The target is UPF0312 protein PP_4981.

Target sequence: MLKKTFAALALGTALLSAGQAMAAEYKIDKEGQHAFVDWKISHLGYSFIHGTFKDFDGNFSWDSAKPEASKISVDLKTASLWSNHAERDKHIASADFLDVKKYPDAKFVSTSVKSTGDKTADVTGDLTMHGVTKPVTFKATFNGEGKDPWGGERAGFNATTTLNLNDFGIKGPGATSQTLDLDISVEGVKQK

Starting binder sequence: ETFVERLMKTPEAQAFMVELRQDLENDIRKIREAGGEDVPKQIREAKERSVRYIKSFIKFNRQ

A model of the two together, with the target as the first chain:
Amino acid sequence: MLKKTFAALALGTALLSAGQAMAAEYKIDKEGQHAFVDWKISHLGYSFIHGTFKDFDGNFSWDSAKPEASKISVDLKTASLWSNHAERDKHIASADFLDVKKYPDAKFVSTSVKSTGDKTADVTGDLTMHGVTKPVTFKATFNGEGKDPWGGERAGFNATTTLNLNDFGIKGPGATSQTLDLDISVEGVKQK
Amino acid sequence: ETFVERLMKTPEAQAFMVELRQDLENDIRKIREAGGEDVPKQIREAKERSVRYIKSFIKFNRQ
């Protein structure tokens, strides 16, 4: 009688534990270079200058059955900016803009994730950039997840937003250059 | 005609200068409304900042 009772309790506990499967933890694949924070800004209203930030790290929790429970944290090195023009890079890094010596890091920490469709969500979080913290919302797309050929598992996302540079105490370099478009592409590697 | 003179005739530069003037006027108004003993210094600093934005605009668009 006691053995049957313990077996039923152990089976019920196992089923409850399996039913409480947690969101998995992922590390952004910086080492494999499957991690991009691209930006663009208007030039004279005639075209866009495209660039990137080459150095950022982050972690996120993800469960495709509960996307709104996701949490994201990203840290980016502002000196890693690249605009395909060495003197422009120096100018963007200066006190006129990012002031990377004074503000070496930008940081994003999510505060809410709201599903907007089958594979889409609004990810809101606190962006700290240029010493100013403001809420920013990204439009995120889940692209897929599964096993990789390196023996691990991955989840892939794209995200976009437009920042107003004045919100962060940065005066953009022209009337049409006060907004910065961000285009993000990442793979997270599932952690144990 | 110099590069700067040509640049300052562009629609982008014209609009930028309008925005800078409006921003400076707003900054001066806020400084006066907040009050205090440093109002003249803060206004001078706001004007100097506006000049730096013009210089930055020219430098960025020369490249």
């Amino acid at each position: 009688m006691l053995k049957k009772t313990f077996a039923a309790l152990a089976l019920g506990t196992a089923l409850l534990s399996a039913g409480q499967a947690m969101a998995a933890e992922y590390k952004i694949d910086k080492e494999g270079q499957h991690a991009f924070v691209d930006w663009k800004i208007s030039h004279l209203g005639y075209s866009f200058i495209h660039g990137t930030f080459k150095d950022f790290d982050g972690n996120f929790s993800w469960d495709s059955a509960k996307p709104e429970a996701s949490k994201i944290s990203v840290d980016l090195k502002t000196a890693s900016l690249w605009s395909n023009h060495a003197e422009r890079d120096k100018h963007i890094a200066s006190a006129d803009f990012l002031d990377v010596k004074k503000y070496p890091d930008a940081k994003f920490v999510s505060t809410s994730v709201k599903s907007t469709g089958d594979k889409t969500a609004d990810v809101t979080g606190d962006l700290t950039m240029h010493g100013v913290t403001k809420p920013v919302t990204f439009k995120a797309t889940f692209n897929g997840e599964g096993k990789d050929p390196w023996g691990g598992e991955r989840a892939g996302f794209n995200a976009t937003t437009t920042l107003n540079l004045n919100d962060f105490g940065i005066k953009g370099p022209g009337a049409t250059s006060q907004t910065l478009d961000l285009d993000i592409s990442v793979e997270g590697v599932k952690q144990k | 005609e110099t590069f700067v003179e040509r640049l300052m005739k562009t629609p982008e530069a014209q609009a930028f200068m309008v925005e800078l003037r409006q921003d400076l006027e707003n900054d001066i108004r806020k400084i006066r409304e907040a009050g205090g003993e440093d109002v003249p210094k803060q206004i001078r600093e706001a004007k100097e900042r506006s000049v730096r934005y013009i210089k930055s605009f020219i430098k960025f668009n020369r490249q």

Every structure and outcome here comes from computed predictions of the interface, and no affinity has been measured.

## Binder Ala15 and Phe60

What happens on changing both alanine 15 and phenylalanine 60 to glutamate? Ala15 only grazes the target's Ala175, while Phe60, in the binder's third helix, nestles among target Ile49, Arg88, His91, Phe97 and Pro173.

Computed binding drops sharply, and no reliable complex emerges. Putting a charge into that largely hydrophobic pocket is the likely cost, though the mutations are not tested separately.

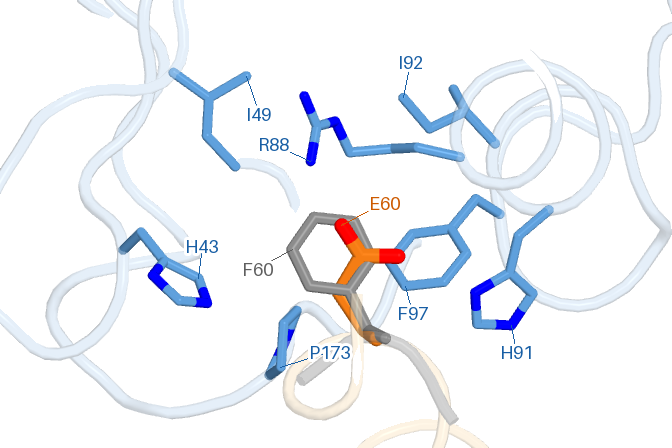
Phenylalanine 60 to glutamate near target Ile49, His91 and Phe97, with the old side chain gray, the new one orange and target residues blue. Here and below, any dashes link polar atoms that lie close in one sampled model; only those that persist from model to model count as bonds in the text.

## Binder Asp23 and Phe57

How do aspartate 23 to proline and phenylalanine 57 to tryptophan fare? Asp23 forms a salt bridge with target Lys171, and Phe57 rests on Pro173 and Gly174 in the same loop.

Predicted binding is weaker. The salt bridge disappears, Trp57 keeps only Pro173, and neighboring contacts shift. Proline may also distort the binder's second helix.

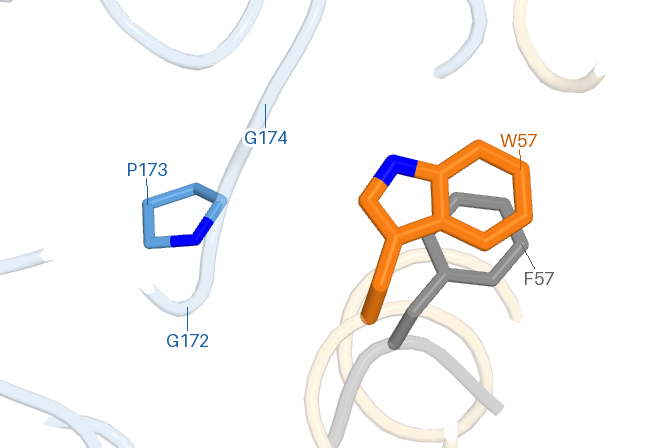
Phenylalanine 57 to tryptophan beside target Pro173 and Gly174.

## Binder Phe16 and Tyr53

What about phenylalanine 16 to tyrosine with tyrosine 53 to asparagine? Both old rings touch target Lys171, and Phe16 also meets Gly174.

Computed binding goes up, and this candidate becomes the working design. Tyr16 keeps those contacts, adds Ala175 and hydrogen bonds to the backbone of target Gly172, while Asn53 still touches Lys171. The new hydroxyl plausibly helps anchor the loop, but either mutation could contribute.

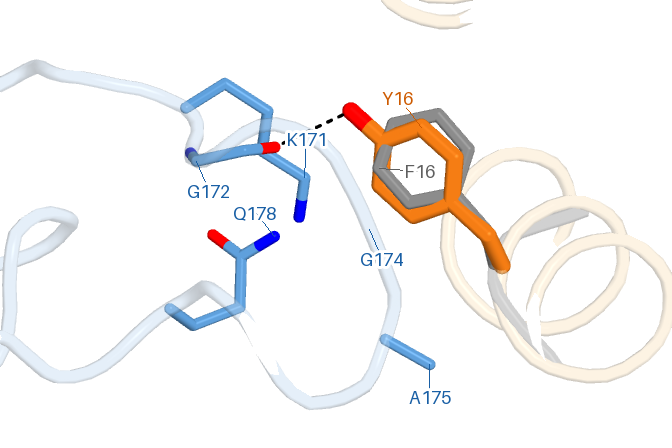
Phenylalanine 16 to tyrosine near target Lys171, Gly172 and Ala175.

## Binder Leu7 and Tyr16

Where do leucine 7 to methionine and tyrosine 16 to aspartate lead? Leu7 brushes target Leu44, while Tyr16 lies along the loop from Lys171 to Ala175.

The predicted loss is large, with no dependable placement of the binder. Aspartate is probably too short and polar to replace the ring, although Met7 may share the blame.

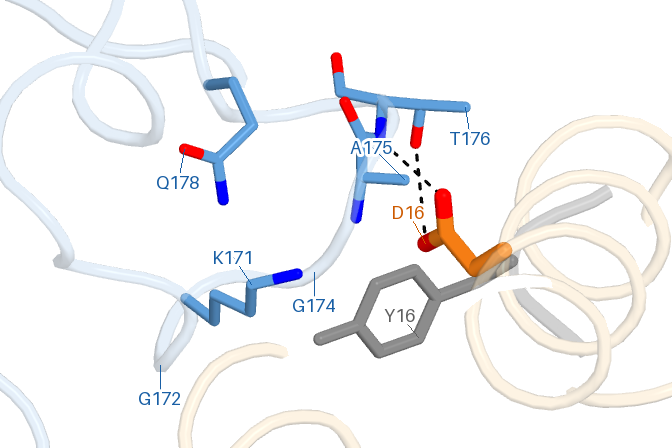
Tyrosine 16 to aspartate beside target Lys171, Gly172 and Gly174.

## Binder Asn53 and Gln63

How does the binder take asparagine 53 to glutamate and glutamine 63 to asparagine? Asn53 touches target Lys171. Gln63, the last residue, contacts target Glu87, Arg88 and His91.

Computed binding goes down. Glu53 touches Lys171 without forming a salt bridge, and binder Glu19 loses the one it has with that lysine in the working design. Asn63 trades Glu87 and His91 for His85. Either rearrangement might explain the loss.

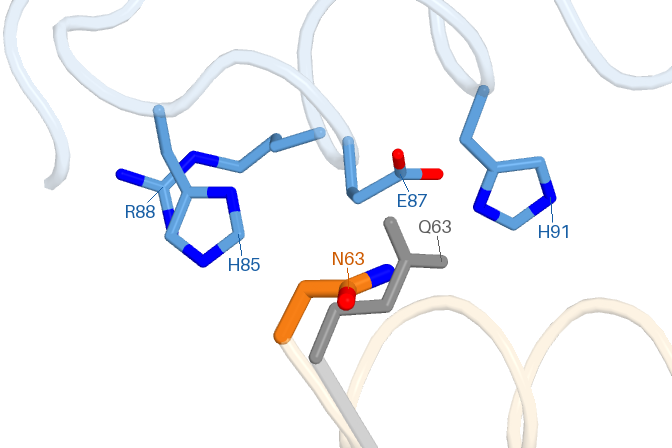
Glutamine 63 to asparagine near target His85, Glu87, Arg88 and His91.

## Binder Glu12

What does glutamate 12 to tyrosine do? Glu12, in the second helix, sits against target Leu44 and Gly174 and hydrogen bonds to Thr176 and the backbone of Ala175 and Thr176.

Predicted binding is far weaker, and the complex becomes uncertain. This lone mutation shows that the position matters. A compact carboxylate can accept several hydrogen bonds from a loop, which a bulky ring probably cannot reproduce.

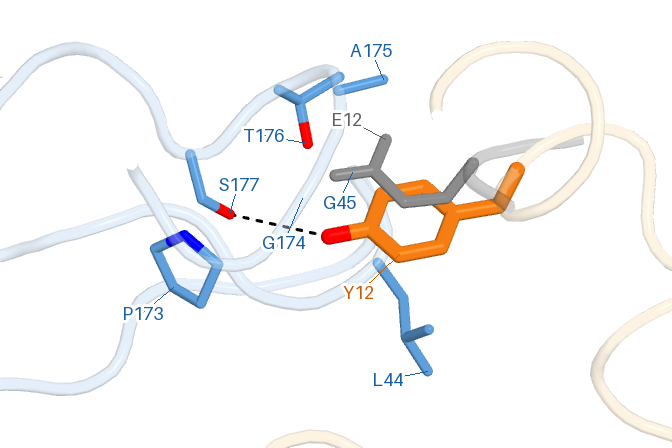
Glutamate 12 to tyrosine near target Leu44, Ala175 and Thr176.

## Binder Ser56

What comes of serine 56 to alanine? Ser56, in the third helix, touches and hydrogen bonds to target Asp96.

Computed binding holds about level, and the mutation is not kept. Ala56 still touches Asp96, so the lost hydrogen bond appears to be worth little.

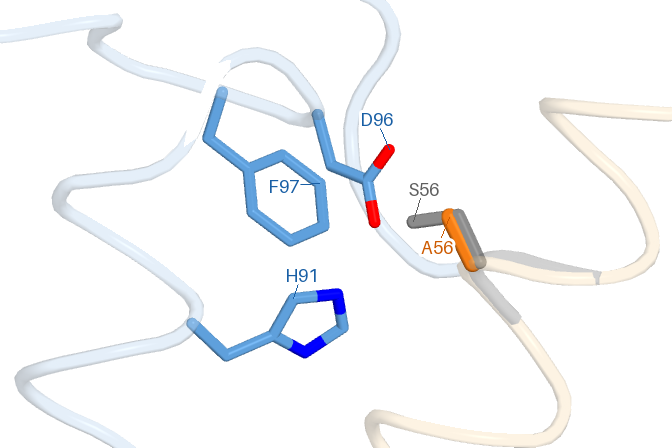
Serine 56 to alanine beside target His91 and Asp96.

## Binder Glu19 and Lys59

How about glutamate 19 to aspartate and lysine 59 to methionine? Glu19 pairs with target Lys171, and Lys59 leans on target His91.

Predicted binding hardly changes, so the working design stands. The shorter Asp19 gives up the salt bridge and just skims target Ala175, while Met59 keeps the His91 contact. Neither that bridge nor the charge at 59 seems essential.

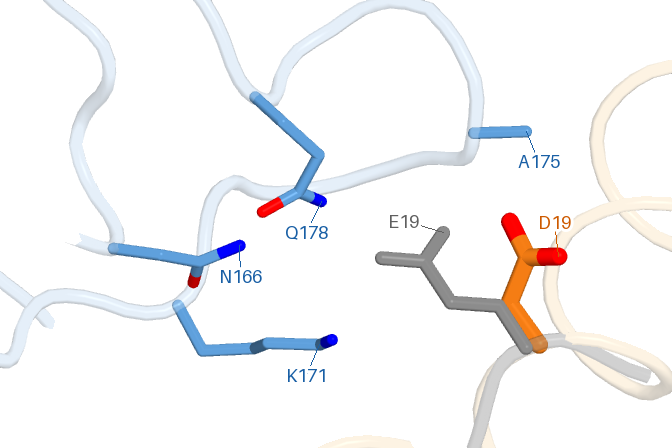
Glutamate 19 to aspartate near target Lys171 and Ala175.

## Binder Tyr16 and Leu20

What follows from tyrosine 16 to phenylalanine with leucine 20 to proline? Both old residues touch target Lys171, and Tyr16 bonds to the Gly172 backbone.

Computed binding falls steeply, leaving no trustworthy complex. The starting design accommodates Phe16, so suspicion falls mainly on proline, which cannot donate the backbone hydrogen bond a helix needs.

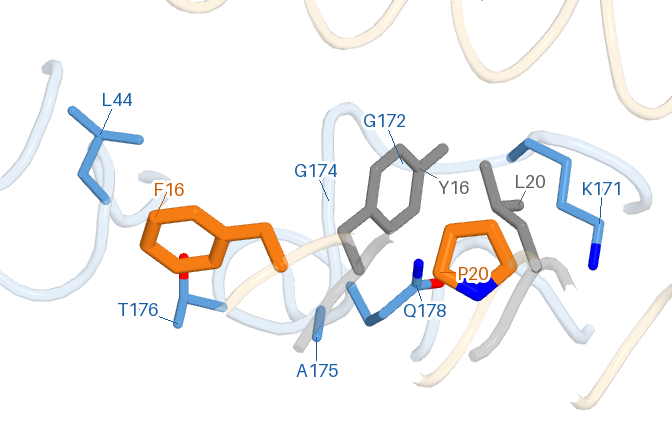
Tyrosine 16 to phenylalanine and leucine 20 to proline near target Lys171 and Gly172.

## Binder Glu19 and Phe60

What is the effect of glutamate 19 to arginine and phenylalanine 60 to leucine? Glu19 bridges to target Lys171, while Phe60 occupies the pocket around target Ile49, His91 and Phe97.

The result is a large predicted loss, without a credible bound arrangement. Leucine may underfill the pocket, and arginine may repel Lys171. This candidate cannot separate the two.

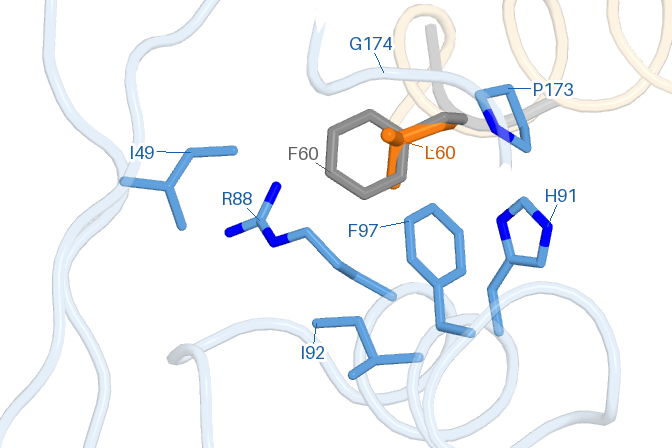
Phenylalanine 60 to leucine among target Ile49, His91, Phe97 and Pro173.

## Binder Ala15

Does alanine 15 to leucine make a difference? Ala15 has only a glancing contact with target Ala175.

Computed binding stays much the same, and the working design keeps alanine. Leu15 also just grazes Ala175, suggesting that extra bulk finds little to grip here. Binder Glu19 again loses its salt bridge, at no evident cost.

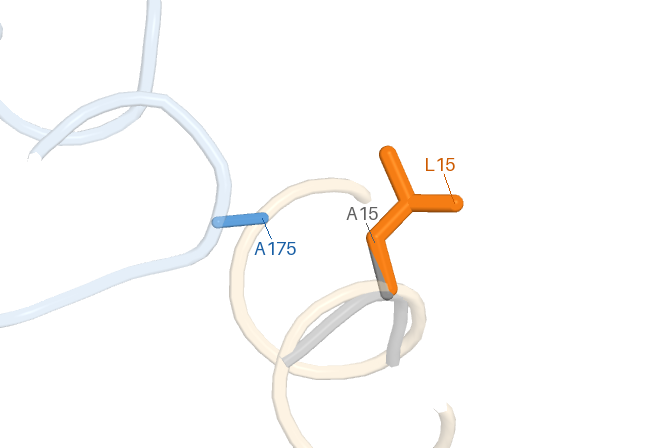
Alanine 15 to leucine beside target Ala175.

## Binder Glu19 and Leu20

How do glutamate 19 to leucine and leucine 20 to serine play out? Both old residues engage target Lys171, one by charge and the other by packing.

Predicted binding weakens. Leu19 touches target Gln178, Ser20 makes no lasting contact, and binder Tyr16 loses its hold on Lys171 and Gly172. Since the bridge at 19 appears dispensable, the lost packing around Lys171 is the likelier cause.

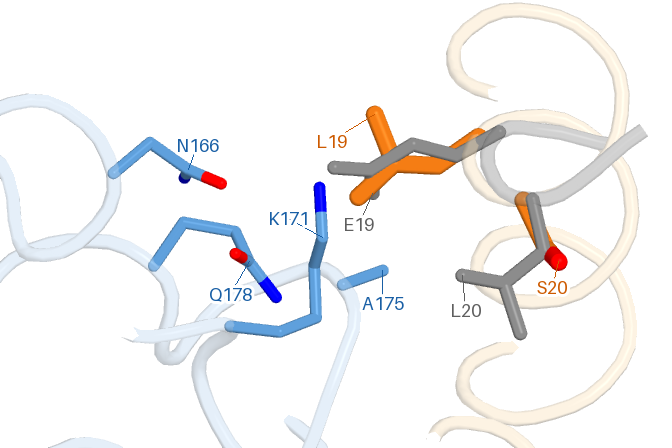
Glutamate 19 to leucine and leucine 20 to serine near target Lys171 and Gln178.

## Binder Glu12 and Tyr16

What if the mutations are glutamate 12 to glutamine and tyrosine 16 to leucine? Glu12 bonds to target Ala175 and Thr176, and Tyr16 to Gly172.

Computed binding goes down a long way, and the binder finds no convincing position. Removing both the charge and the ring probably loosens two grips on the same loop.

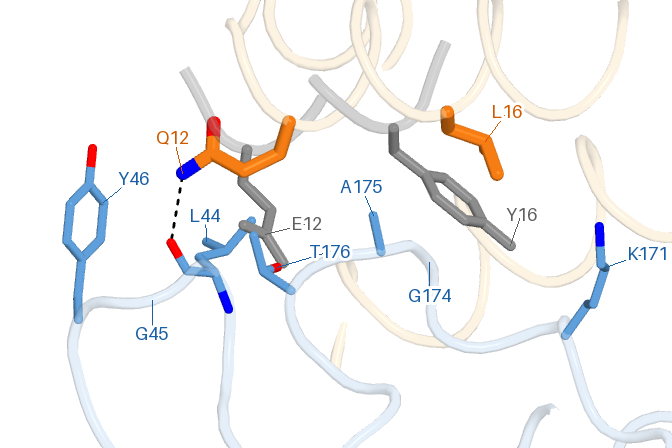
Glutamate 12 to glutamine and tyrosine 16 to leucine near target Lys171, Ala175 and Thr176.

## Binder Pro11 and Ser56

What do proline 11 to threonine and serine 56 to histidine bring? Pro11 lightly touches target Tyr46, and Ser56 bonds to target Asp96.

Predicted binding is much weaker. Thr11 has no stable contact, yet His56 retains the Asp96 bond, so the contacts hardly explain a loss this large. Histidine may crowd the site, or proline may help shape the second helix.

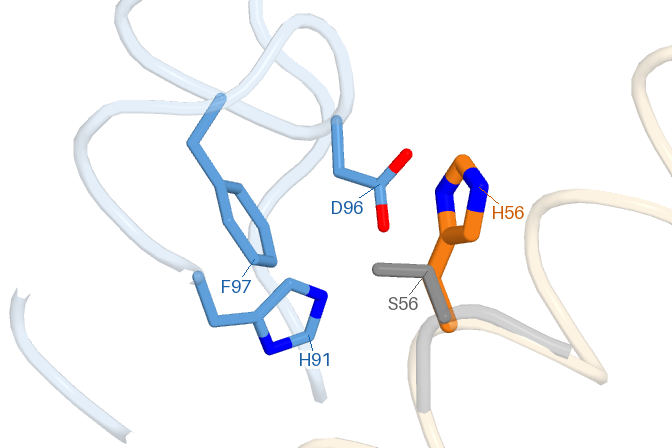
Serine 56 to histidine near target His91, Asp96 and Phe97.

## Binder Ser56 and Phe57

How does serine 56 to glutamate combine with phenylalanine 57 to tyrosine? Ser56 meets target Asp96, while Phe57 covers target Pro173 and Gly174.

The predicted loss is severe, and no well-defined complex remains. Glutamate could repel Asp96, and the added hydroxyl may fit poorly against the loop.

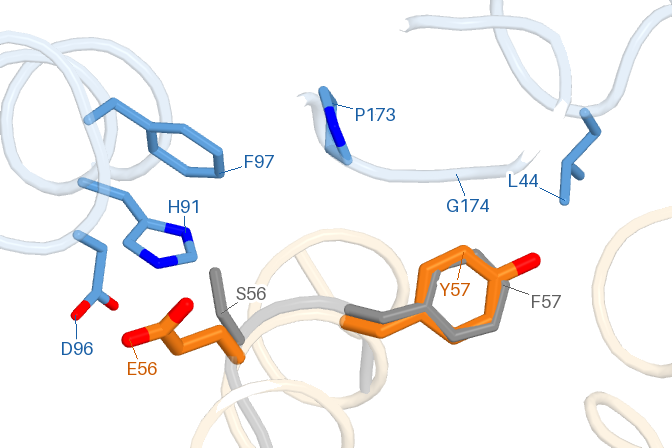
Serine 56 to glutamate and phenylalanine 57 to tyrosine near target Asp96, Pro173 and Gly174.

## Binder Phe60

What happens with phenylalanine 60 to tryptophan? In the working design, Phe60 touches target His43, Ile49, Arg88, His91, Phe97 and Pro173.

Predicted binding is stronger, and Trp60 joins the working design. It gives up His43, keeps the other contacts and reaches target Ile92. The gain belongs to this mutation alone, probably because the larger ring fills the pocket more fully.

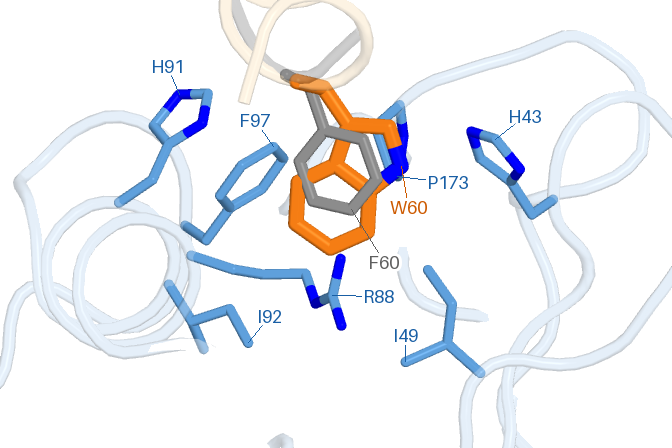
Phenylalanine 60 to tryptophan among target Ile49, His91, Ile92 and Phe97.

## Binder Arg32 and Gln63

What about arginine 32 to leucine and glutamine 63 to leucine? Arg32, in the second helix, has no regular target contact. Gln63 rests on target Glu87 and Arg88 and hydrogen bonds to His91.

Computed binding goes up, and both mutations are kept. Leu63 loses the hydrogen bond but stays against Glu87 and Arg88, perhaps suiting their nonpolar stems. Leu32 makes no steady contact either, though an indirect contribution remains possible.

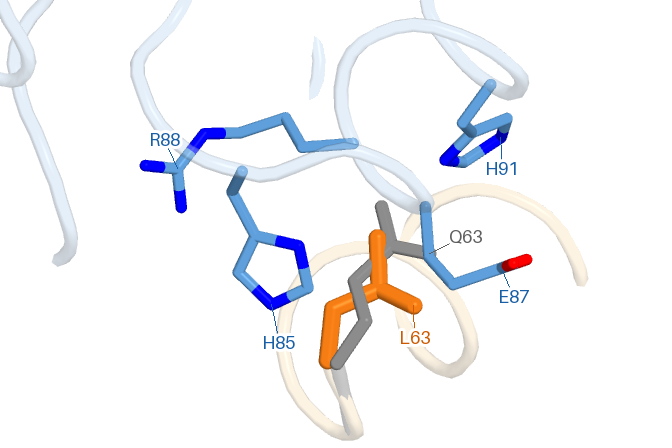
Glutamine 63 to leucine beside target Glu87, Arg88 and His91.

## What the target wants

The best design carries Tyr16, Leu32, Asn53, Trp60 and Leu63. Its predicted binding is far stronger than at the start, and its interface is modelled with confidence.

Final binder sequence: ETFVERLMKTPEAQAYMVELRQDLENDIRKILEAGGEDVPKQIREAKERSVRNIKSFIKWNRL

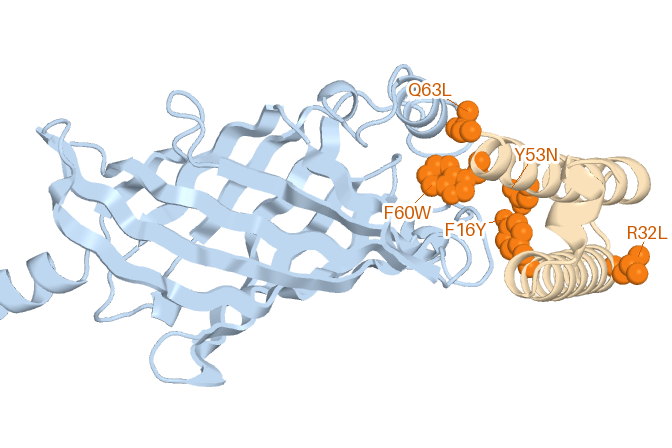
The final complex, with the target pale blue, the binder pale orange and side chains that differ from the start as orange spheres.

The predictions favor a large aromatic at binder position 60, best of all tryptophan, in the pocket lined by target Ile49, His91, Ile92 and Phe97. They also favor a close grip on the target loop from Lys171 to Thr176: binder Glu12 for hydrogen bonds, Tyr16 and Phe57 for ring packing, and Leu20 and Asp23 beside Lys171. Small residues suit position 56 and leucine suits 63, while 15, 19 and 59 allow some variation.

The clearest thing to avoid is tyrosine in place of Glu12. Paired mutations also argue, less directly, against prolines at 20 or 23, nonaromatic residues at 16 or 60, and histidine or glutamate at 56.